# Designing a minibinder for a Myxococcota PilZ domain-containing protein

The target is a PilZ domain-containing protein from Myxococcota.

Target sequence: MSEEQSRPGAERRQQERFELVVQVGLTHDRQSETLTVINISAGGVLLRNDRNVEFETGELIRIQFDVPELAPKFLIEAKVIRVVAPTTKAALLAAMWKSRDAEAGAALAQLLWTLSTRR

Starting binder sequence: MDRELDLYIDLLELLLEVLGEGINGKTAPPIIRLFRQIQKRFKEVIKESGDSNSEEVKKFEKFTRKVREKLKRIMRENEERRRRERERRQ

Computed backbone of the complex, before any changes:
């Protein structure tokens, strides 16, 4: 582990990711899908693409989180930043949060807080 | 300790963005409660570590002040609106 070359993180700090294994509803291109969250952070989410739905980098998606034991449900928009096609591992979809209203932002913050305190 | 402070800074940045989008009487209480929880945990972390001078601590305090200022403005606006409504009903 070398920290000498990590100085750039001052502006774009590494965000802690929390394991969260839940299914979420996702809307893209007017279609509804169900994907599984692998982890989540203040900046984005990593999803498992169990059904190998095609996504493109840069695509805007809307994700419905409904995990009532952890936070109020919320709908949040995200931009796909990486698509990992299946090999011997599950297909993955990385997305960063884009637009959100105050309710969604507060629920996301609550979700992350709850996850951080339950570890 | 640095991971906890980084998280709290990220959460404060998120709350600051949320407050900038505008909130109302329904969304304000959960935000205020979370903000207070974060502040309480921050005080515990600082007490345990004894480190009150780091750049992370200074950044946390900067965002804390920004959040407090926005909350104060929002609460004043809500109180003035409710006062006007009470006066109208009389």
């Amino acid at each position: 582990m070398s920290e000498e070359q990590s100085r750039p993180g001052a502006e774009r700090r590494q965000q802690e990711r929390f394991e969260l294994v839940v299914q979420v509803g996702l809307t893209h291109d007017r279609q509804s899908e169900t994907l599984t969250v692998i982890n989540i952070s203040a900046g984005g989410v990593l999803l498992r693409n169990d059904r190998n739905v095609e996504f493109e980098t840069g695509e805007l998606i809307r994700i419905q989180f409904d995990v009532p034991e952890l936070a109020p449900k919320f709908l949040i928009e995200a931009k796909v930043i990486r698509v990992v096609a299946p090999t011997t591992k599950a297909a993955l979809l990385a997305a960063m949060w884009k637009s959100r209203d105050a309710e969604a932002g507060a629920a996301l913050a609550q979700l992350l807080w709850t996850l951080s305190t339950r570890r | 300790m640095d991971r906890e402070l980084d998280l709290y800074i990220d959460l404060l940045e998120l709350l600051l963005e949320v407050l900038g989008e505008g909130i109302n009487g329904k969304t304000a209480p959960p935000i205020i409660r979370l903000f207070r929880q974060i502040q309480k945990r921050f005080k515990e972390v600082i007490k345990e570590s004894g480190d009150s001078n780091s750049e992370e601590v200074k950044k946390f305090e900067k965002f804390t002040r920004k959040v407090r200022e926005k909350l104060k403005r929002i609460m004043r606006e809500n109180e003035e609106r409710r006062r006007r409504e009470r006066e109208r009903r009389q």

Every structure and binding outcome described here is computed rather than measured.

## Helix 1 and its neighbors

The first variant combines Asp10Glu in binder helix 1 with Lys59Arg in helix 3. Asp10 grazes the target's Gln15 and Ala42, while Lys59 has no lasting contact. Predicted binding is weaker. Glu10 brushes target Gln15 and Glu16, Arg59 finds no partner, and binder Arg3 gains a salt bridge to target Glu16. These contacts do not explain the loss.

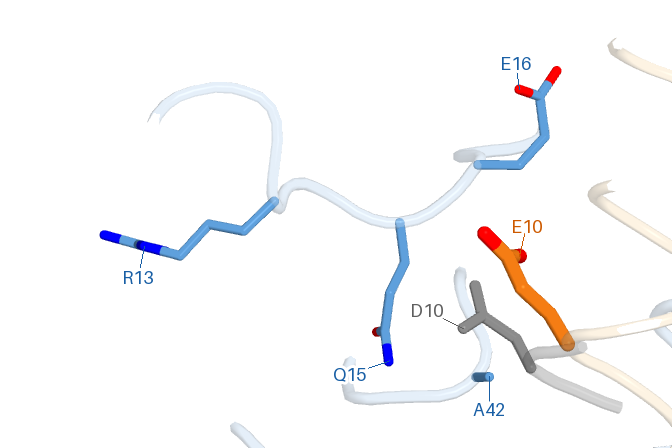
Asp10Glu, with the old side chain in gray, the new one in orange, and target Arg13, Gln15, Glu16 and Ala42 in blue. These views use one predicted model apiece and draw its polar contacts as dashes; only those that persist from model to model count as bonds in the text.

Asp10Asn, Leu14Asn and Leu15Phe all alter helix 1. Alongside the light contacts of Asp10, Leu14 rests against target Arg100, Leu108 and Ala109, and Leu15 just reaches that alanine. Predicted affinity falls sharply, and no reliable binding arrangement emerges. A polar amide probably suits the largely nonpolar site of Leu14 poorly, though any of the changes could contribute.

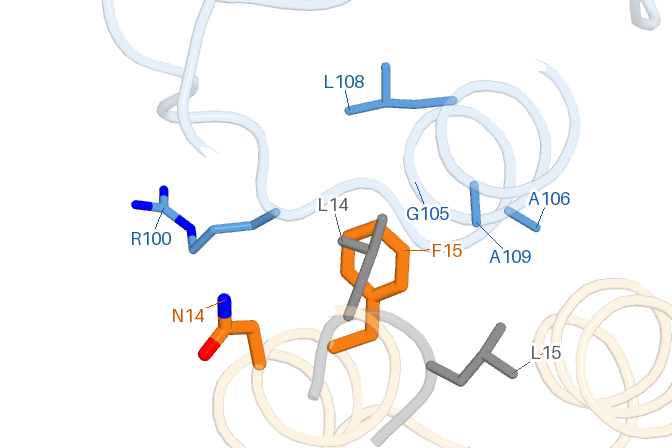
Leu14Asn and Leu15Phe, with target Arg100, Leu108 and Ala109.

Next come Asp6Asn and Tyr8Arg in the same helix, where Asp6 has no regular partner and Tyr8 lies against target Trp113. The calculation disfavors the pair. Asn6 meets target Arg13 and Arg8 still reaches Trp113, but binder Leu11 loses target Ala109. Despite new polar contacts with target Glu16, giving up aromatic packing on the tryptophan may be costly.

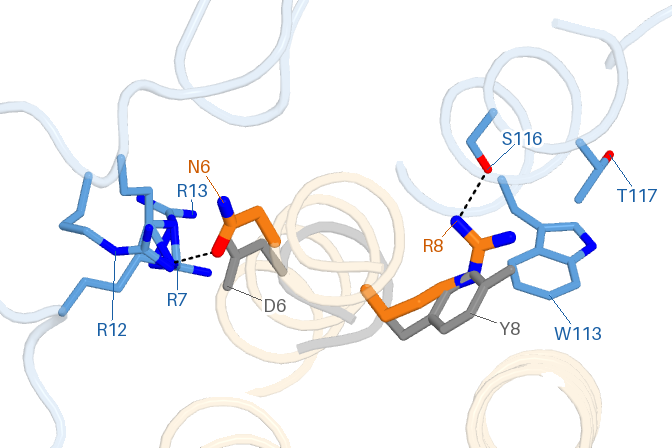
Tyr8Arg and Asp6Asn, with target Arg13, Trp113 and Ser116.

Leu14Ile replaces the leucine lying on target Arg100, Leu108 and Ala109, and Gly22Tyr replaces a loop glycine that skims target Ala102. Predicted binding is stronger, and this variant becomes the parent sequence. Ile14 sits against target Ala42 and Gly105, binder Asp10 also settles onto Ala42, and Tyr22 has no lasting contact. Branched isoleucine may fit these small residues better, but its effect is not isolated.

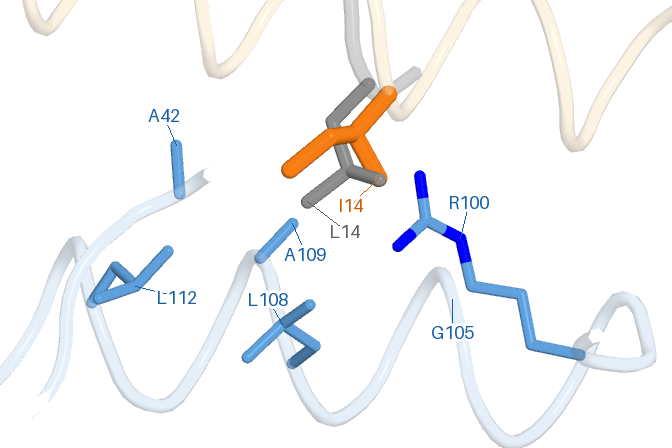
Leu14Ile, with target Ala42, Arg100, Gly105 and Leu108.

Arg3Pro changes a residue near the start of helix 1 that lightly touches target Glu16. The predicted effect is negative. Pro3 keeps a similarly faint contact, so the cost may lie in removing a positive charge near the glutamate or in constraining the backbone.

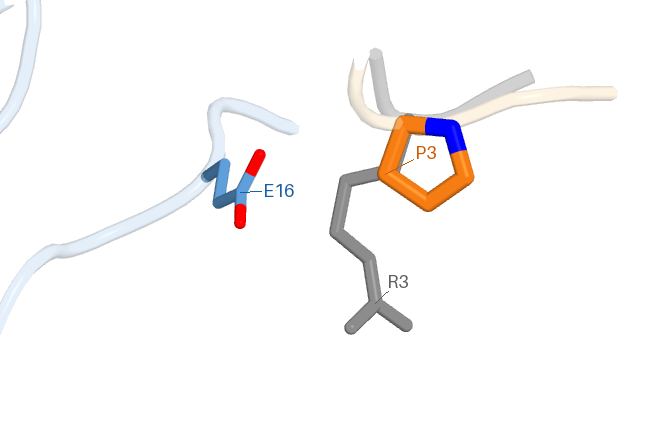
Arg3Pro beside target Glu16.

## Helix 2 and target Trp113

In helix 2, Gln37Ile replaces a glutamine that both leans on target Trp113 and hydrogen-bonds to it. The variant underperforms by a wide margin in silico. Ile37 keeps the packing without the hydrogen bond, and extra packing by binder Ile14, Leu15 and Leu34 does not compensate. A stiff, branched, nonpolar side chain may be ill suited to this spot.

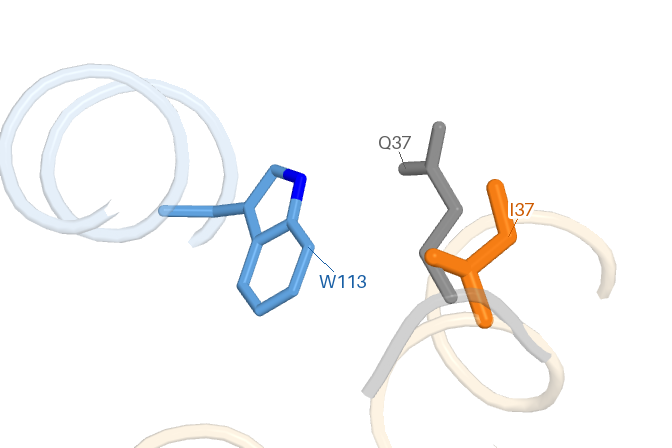
Gln37Ile beside target Trp113.

Another variant carries Arg3Met, Gln37Met and Ile38Met. In the parent sequence, Arg3 grazes target Glu16, while Gln37 and Ile38 both contact target Trp113. Predicted binding is far weaker, with no dependable placement of the binder. Losing polarity at position 37 or reshaping the surface that meets the tryptophan could be responsible.

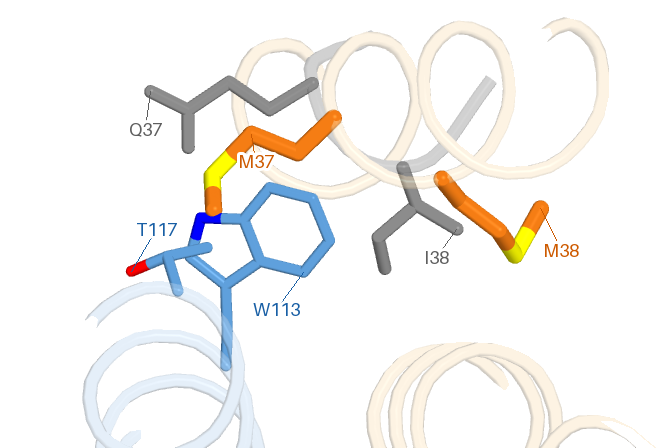
Gln37Met and Ile38Met laid onto the earlier design's pose, with target Trp113 and Thr117.

## Helix 3, the first loop and nearby packing

Lys59Glu reverses the charge of a helix 3 residue with no regular target partner. Predicted affinity rises, and the change joins the parent sequence. Glu59 forms a salt bridge with target Arg13, against which binder Ile9 now also rests. Charge complementarity is the likely reason, since glutamate attracts an arginine that lysine would repel.

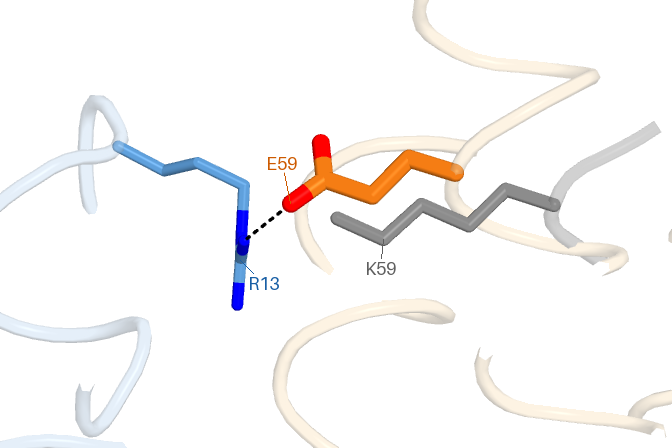
Lys59Glu beside target Arg13.

Glu21Ser, Ile31Val and Glu59Arg are made together. Loop residue Glu21 skims target Arg100, Asp101 and Ala102, Ile31 in helix 2 covers target Ala106, and Glu59 pairs with target Arg13. The predicted effect is negative. The binder shifts, Ser21 and Val31 make only faint contacts, and Arg13 loses its links to binder positions 9, 13 and 59. The charge reversal plausibly contributes, as may the shorter side chains.

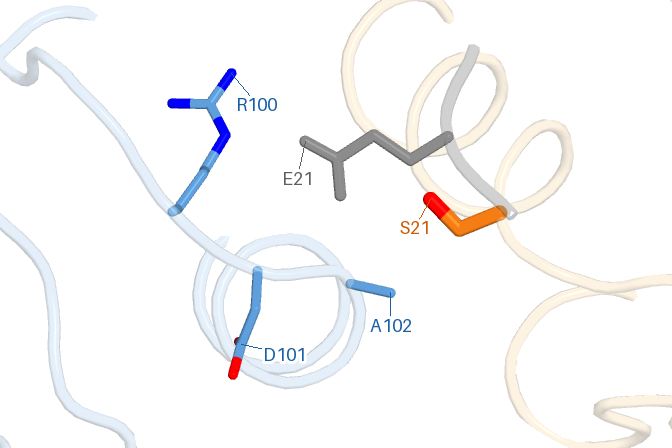
Glu21Ser, with target Arg100, Asp101 and Ala102.

Glu21Gln alters the same lightly engaged loop residue, accompanied by Asp2Asn in helix 1 and Ser54Pro in another loop, both at sites without lasting contacts. Predicted binding is about the same, so the parent sequence stays. Gln21 hydrogen-bonds to the backbone of target Arg100 and Ala102 and rests on Asp101. However, the binder moves, and its Ile9, Glu13 and Glu59 let go of target Arg13, so gains and losses may cancel.

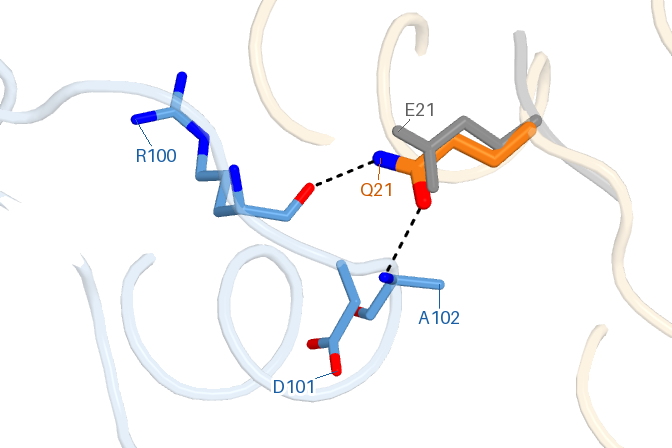
Glu21Gln, with target Arg100, Asp101 and Ala102.

Leu15Val and Leu34Phe involve a helix 1 leucine that grazes target Ala109 and a helix 2 leucine seated on target Ala109 and Trp113. The calculation strongly disfavors this variant and finds no convincing complex. Phenylalanine may crowd the site, or valine may weaken the binder's own helical packing.

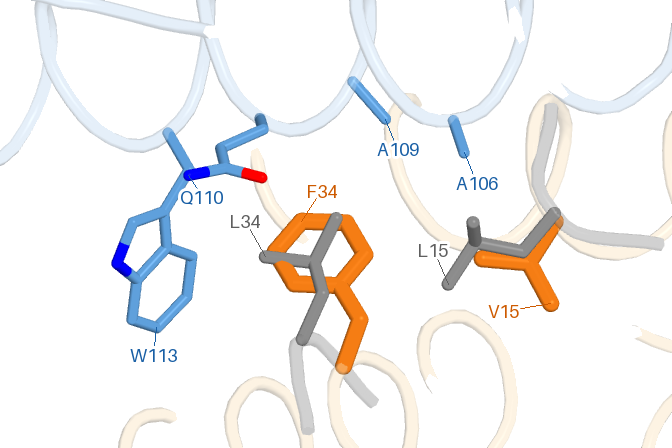
Leu34Phe and Leu15Val, with target Ala106, Ala109, Gln110 and Trp113.

Asp2Asn and Glu21Gln return, now with Pro30Gln in helix 2. Of the old residues, only Glu21 touches the target, lightly, from Arg100 to Ala102. The variant outperforms the parent sequence in silico, and all three changes carry forward. Gln21 again bonds to the backbone of target Arg100 and Ala102, Gln30 brushes target Pro72, and Asn2 remains free. This time the contacts with target Arg13 survive, which may let the new hydrogen bonds pay off. Either adding Gln30 or keeping Ser54 could account for the difference.

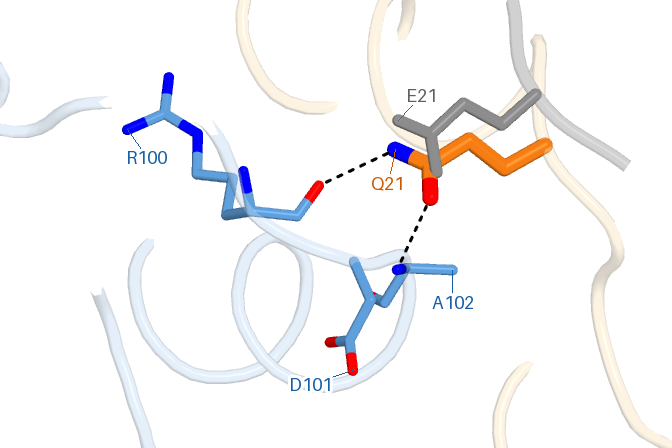
Glu21Gln beside the target segment Arg100, Asp101 and Ala102.

## The interface rim and outer surface

Ile9Leu, Gln37Lys and Glu56Gln span the three helices. Ile9 lies against target Arg13, Gln37 bonds to target Trp113, and Glu56 has no regular partner. The predicted effect is neutral, and the changes are not kept. Leu9 and Lys37 preserve the packing, although the hydrogen bond disappears. That bond therefore seems dispensable, and the earlier isoleucine may have suffered from its shape or lack of polarity.

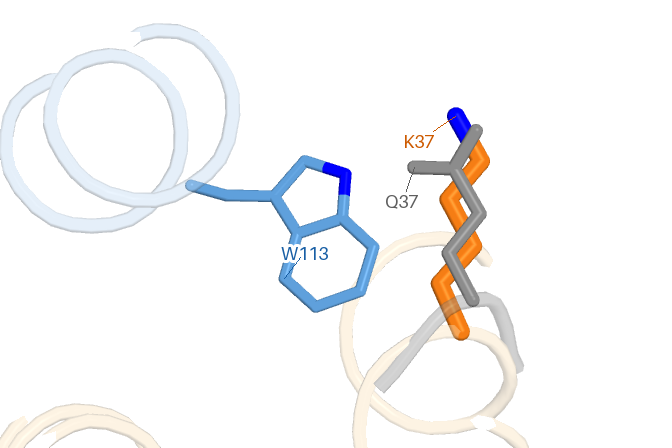
Gln37Lys beside target Trp113.

Ile46Val shortens a helix 2 residue that makes no sustained target contact. Predicted affinity holds level, leaving the parent sequence in place. Val46 also stays off the interface, and the fold presumably tolerates the smaller side chain.

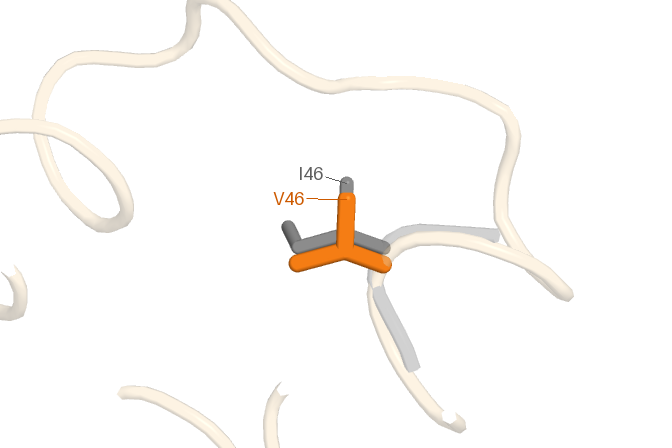
Ile46Val, with no target residue close enough to draw.

Glu13Pro replaces a helix 1 glutamate that forms a salt bridge with target Arg13, while Glu55His changes an unengaged helix 3 residue. Predicted binding is much weaker, and the binder's position becomes uncertain. Proline is the likelier cause, because it removes the charge and interrupts backbone hydrogen bonding in mid-helix.

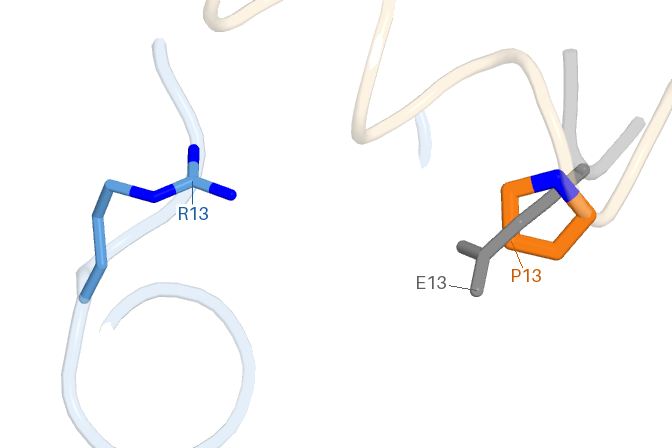
Binder change Glu13Pro, with target Arg13.

Gln37Lys and Glu56Gln next appear with Arg88Glu in helix 3. Among the old residues, only Gln37 engages the target, at Trp113. The calculation shows no clear preference, so the parent sequence is retained. Lys37 again lies on the tryptophan without a hydrogen bond, and binder Asp6 gains one to the backbone of target Gln14. A long, flexible side chain with a polar tip appears acceptable at position 37.

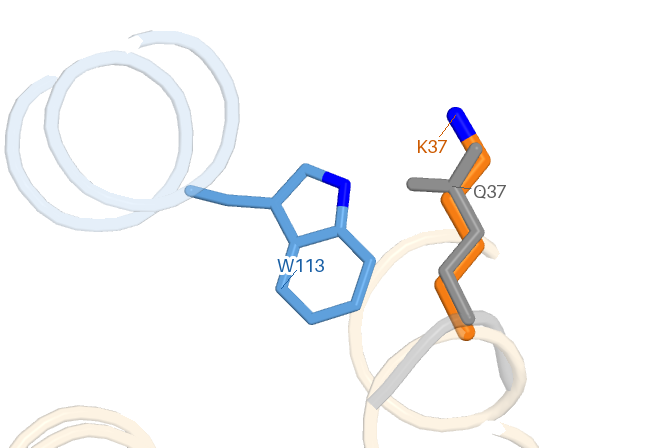
Gln37Lys, with target Trp113.

Arg84Gly and Arg89Asp remove arginines near the end of helix 3, neither with a lasting target contact. Predicted binding is essentially unchanged, and neither change is adopted. The new residues also find no partner, probably because this end lies away from the interface.

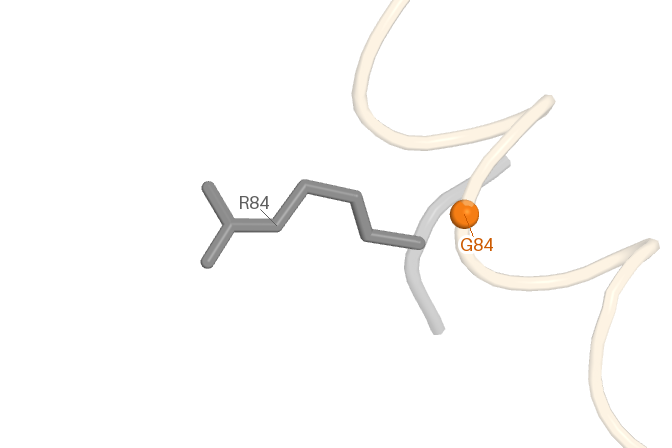
Arg84Gly, with no target residue within drawing range.

## The interface as a whole

The best design carries Asp2Asn, Leu14Ile, Glu21Gln, Gly22Tyr, Pro30Gln and Lys59Glu. Its predicted binding is far stronger than that of the starting binder, and its interface is modelled with confidence.

Final binder sequence: MNRELDLYIDLLEILLEVLGQYINGKTAPQIIRLFRQIQKRFKEVIKESGDSNSEEVKEFEKFTRKVREKLKRIMRENEERRRRERERRQ

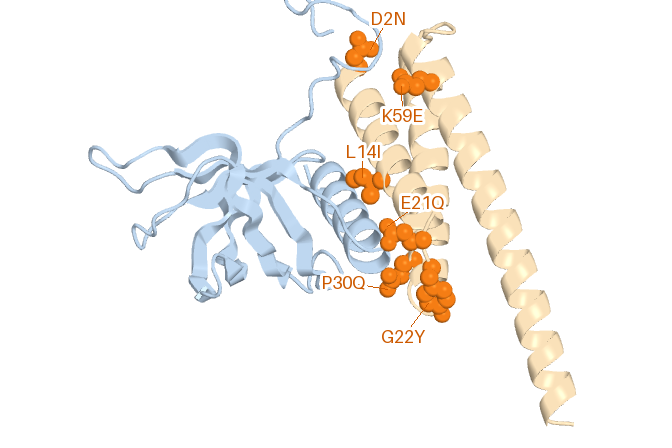
The final complex, with the target in pale blue, the binder in pale orange, and side chains that differ from the start as orange spheres.

The predictions favor a close-fitting nonpolar face against the target helix running from Ala102 to Trp113. Binder Leu11, Ile14, Val18, Ile31 and Leu34 cover its small residues, while Leu7 meets target Phe18 nearby. Binder Tyr8, Leu11, Leu34, Gln37, Ile38 and Arg41 surround target Trp113, with position 37 accepting glutamine or lysine but not isoleucine.

Around this core, the predictions favor acidic side chains at binder positions 10, 13 and 59 facing target Arg13, although only Glu59 is tested alone. Binder Glu17 pairs with target Arg100, and binder Arg3 with target Glu16. A glutamine at binder position 21 reaches the target backbone and appears useful when the Arg13 contacts persist.

The calculations argue against proline at binder positions 3 and 13, positive charge at 59, arginine at 8, a polar residue at 14 and extra bulk at 34. Most of these cautions come from combined changes, so the individual causes remain inferences.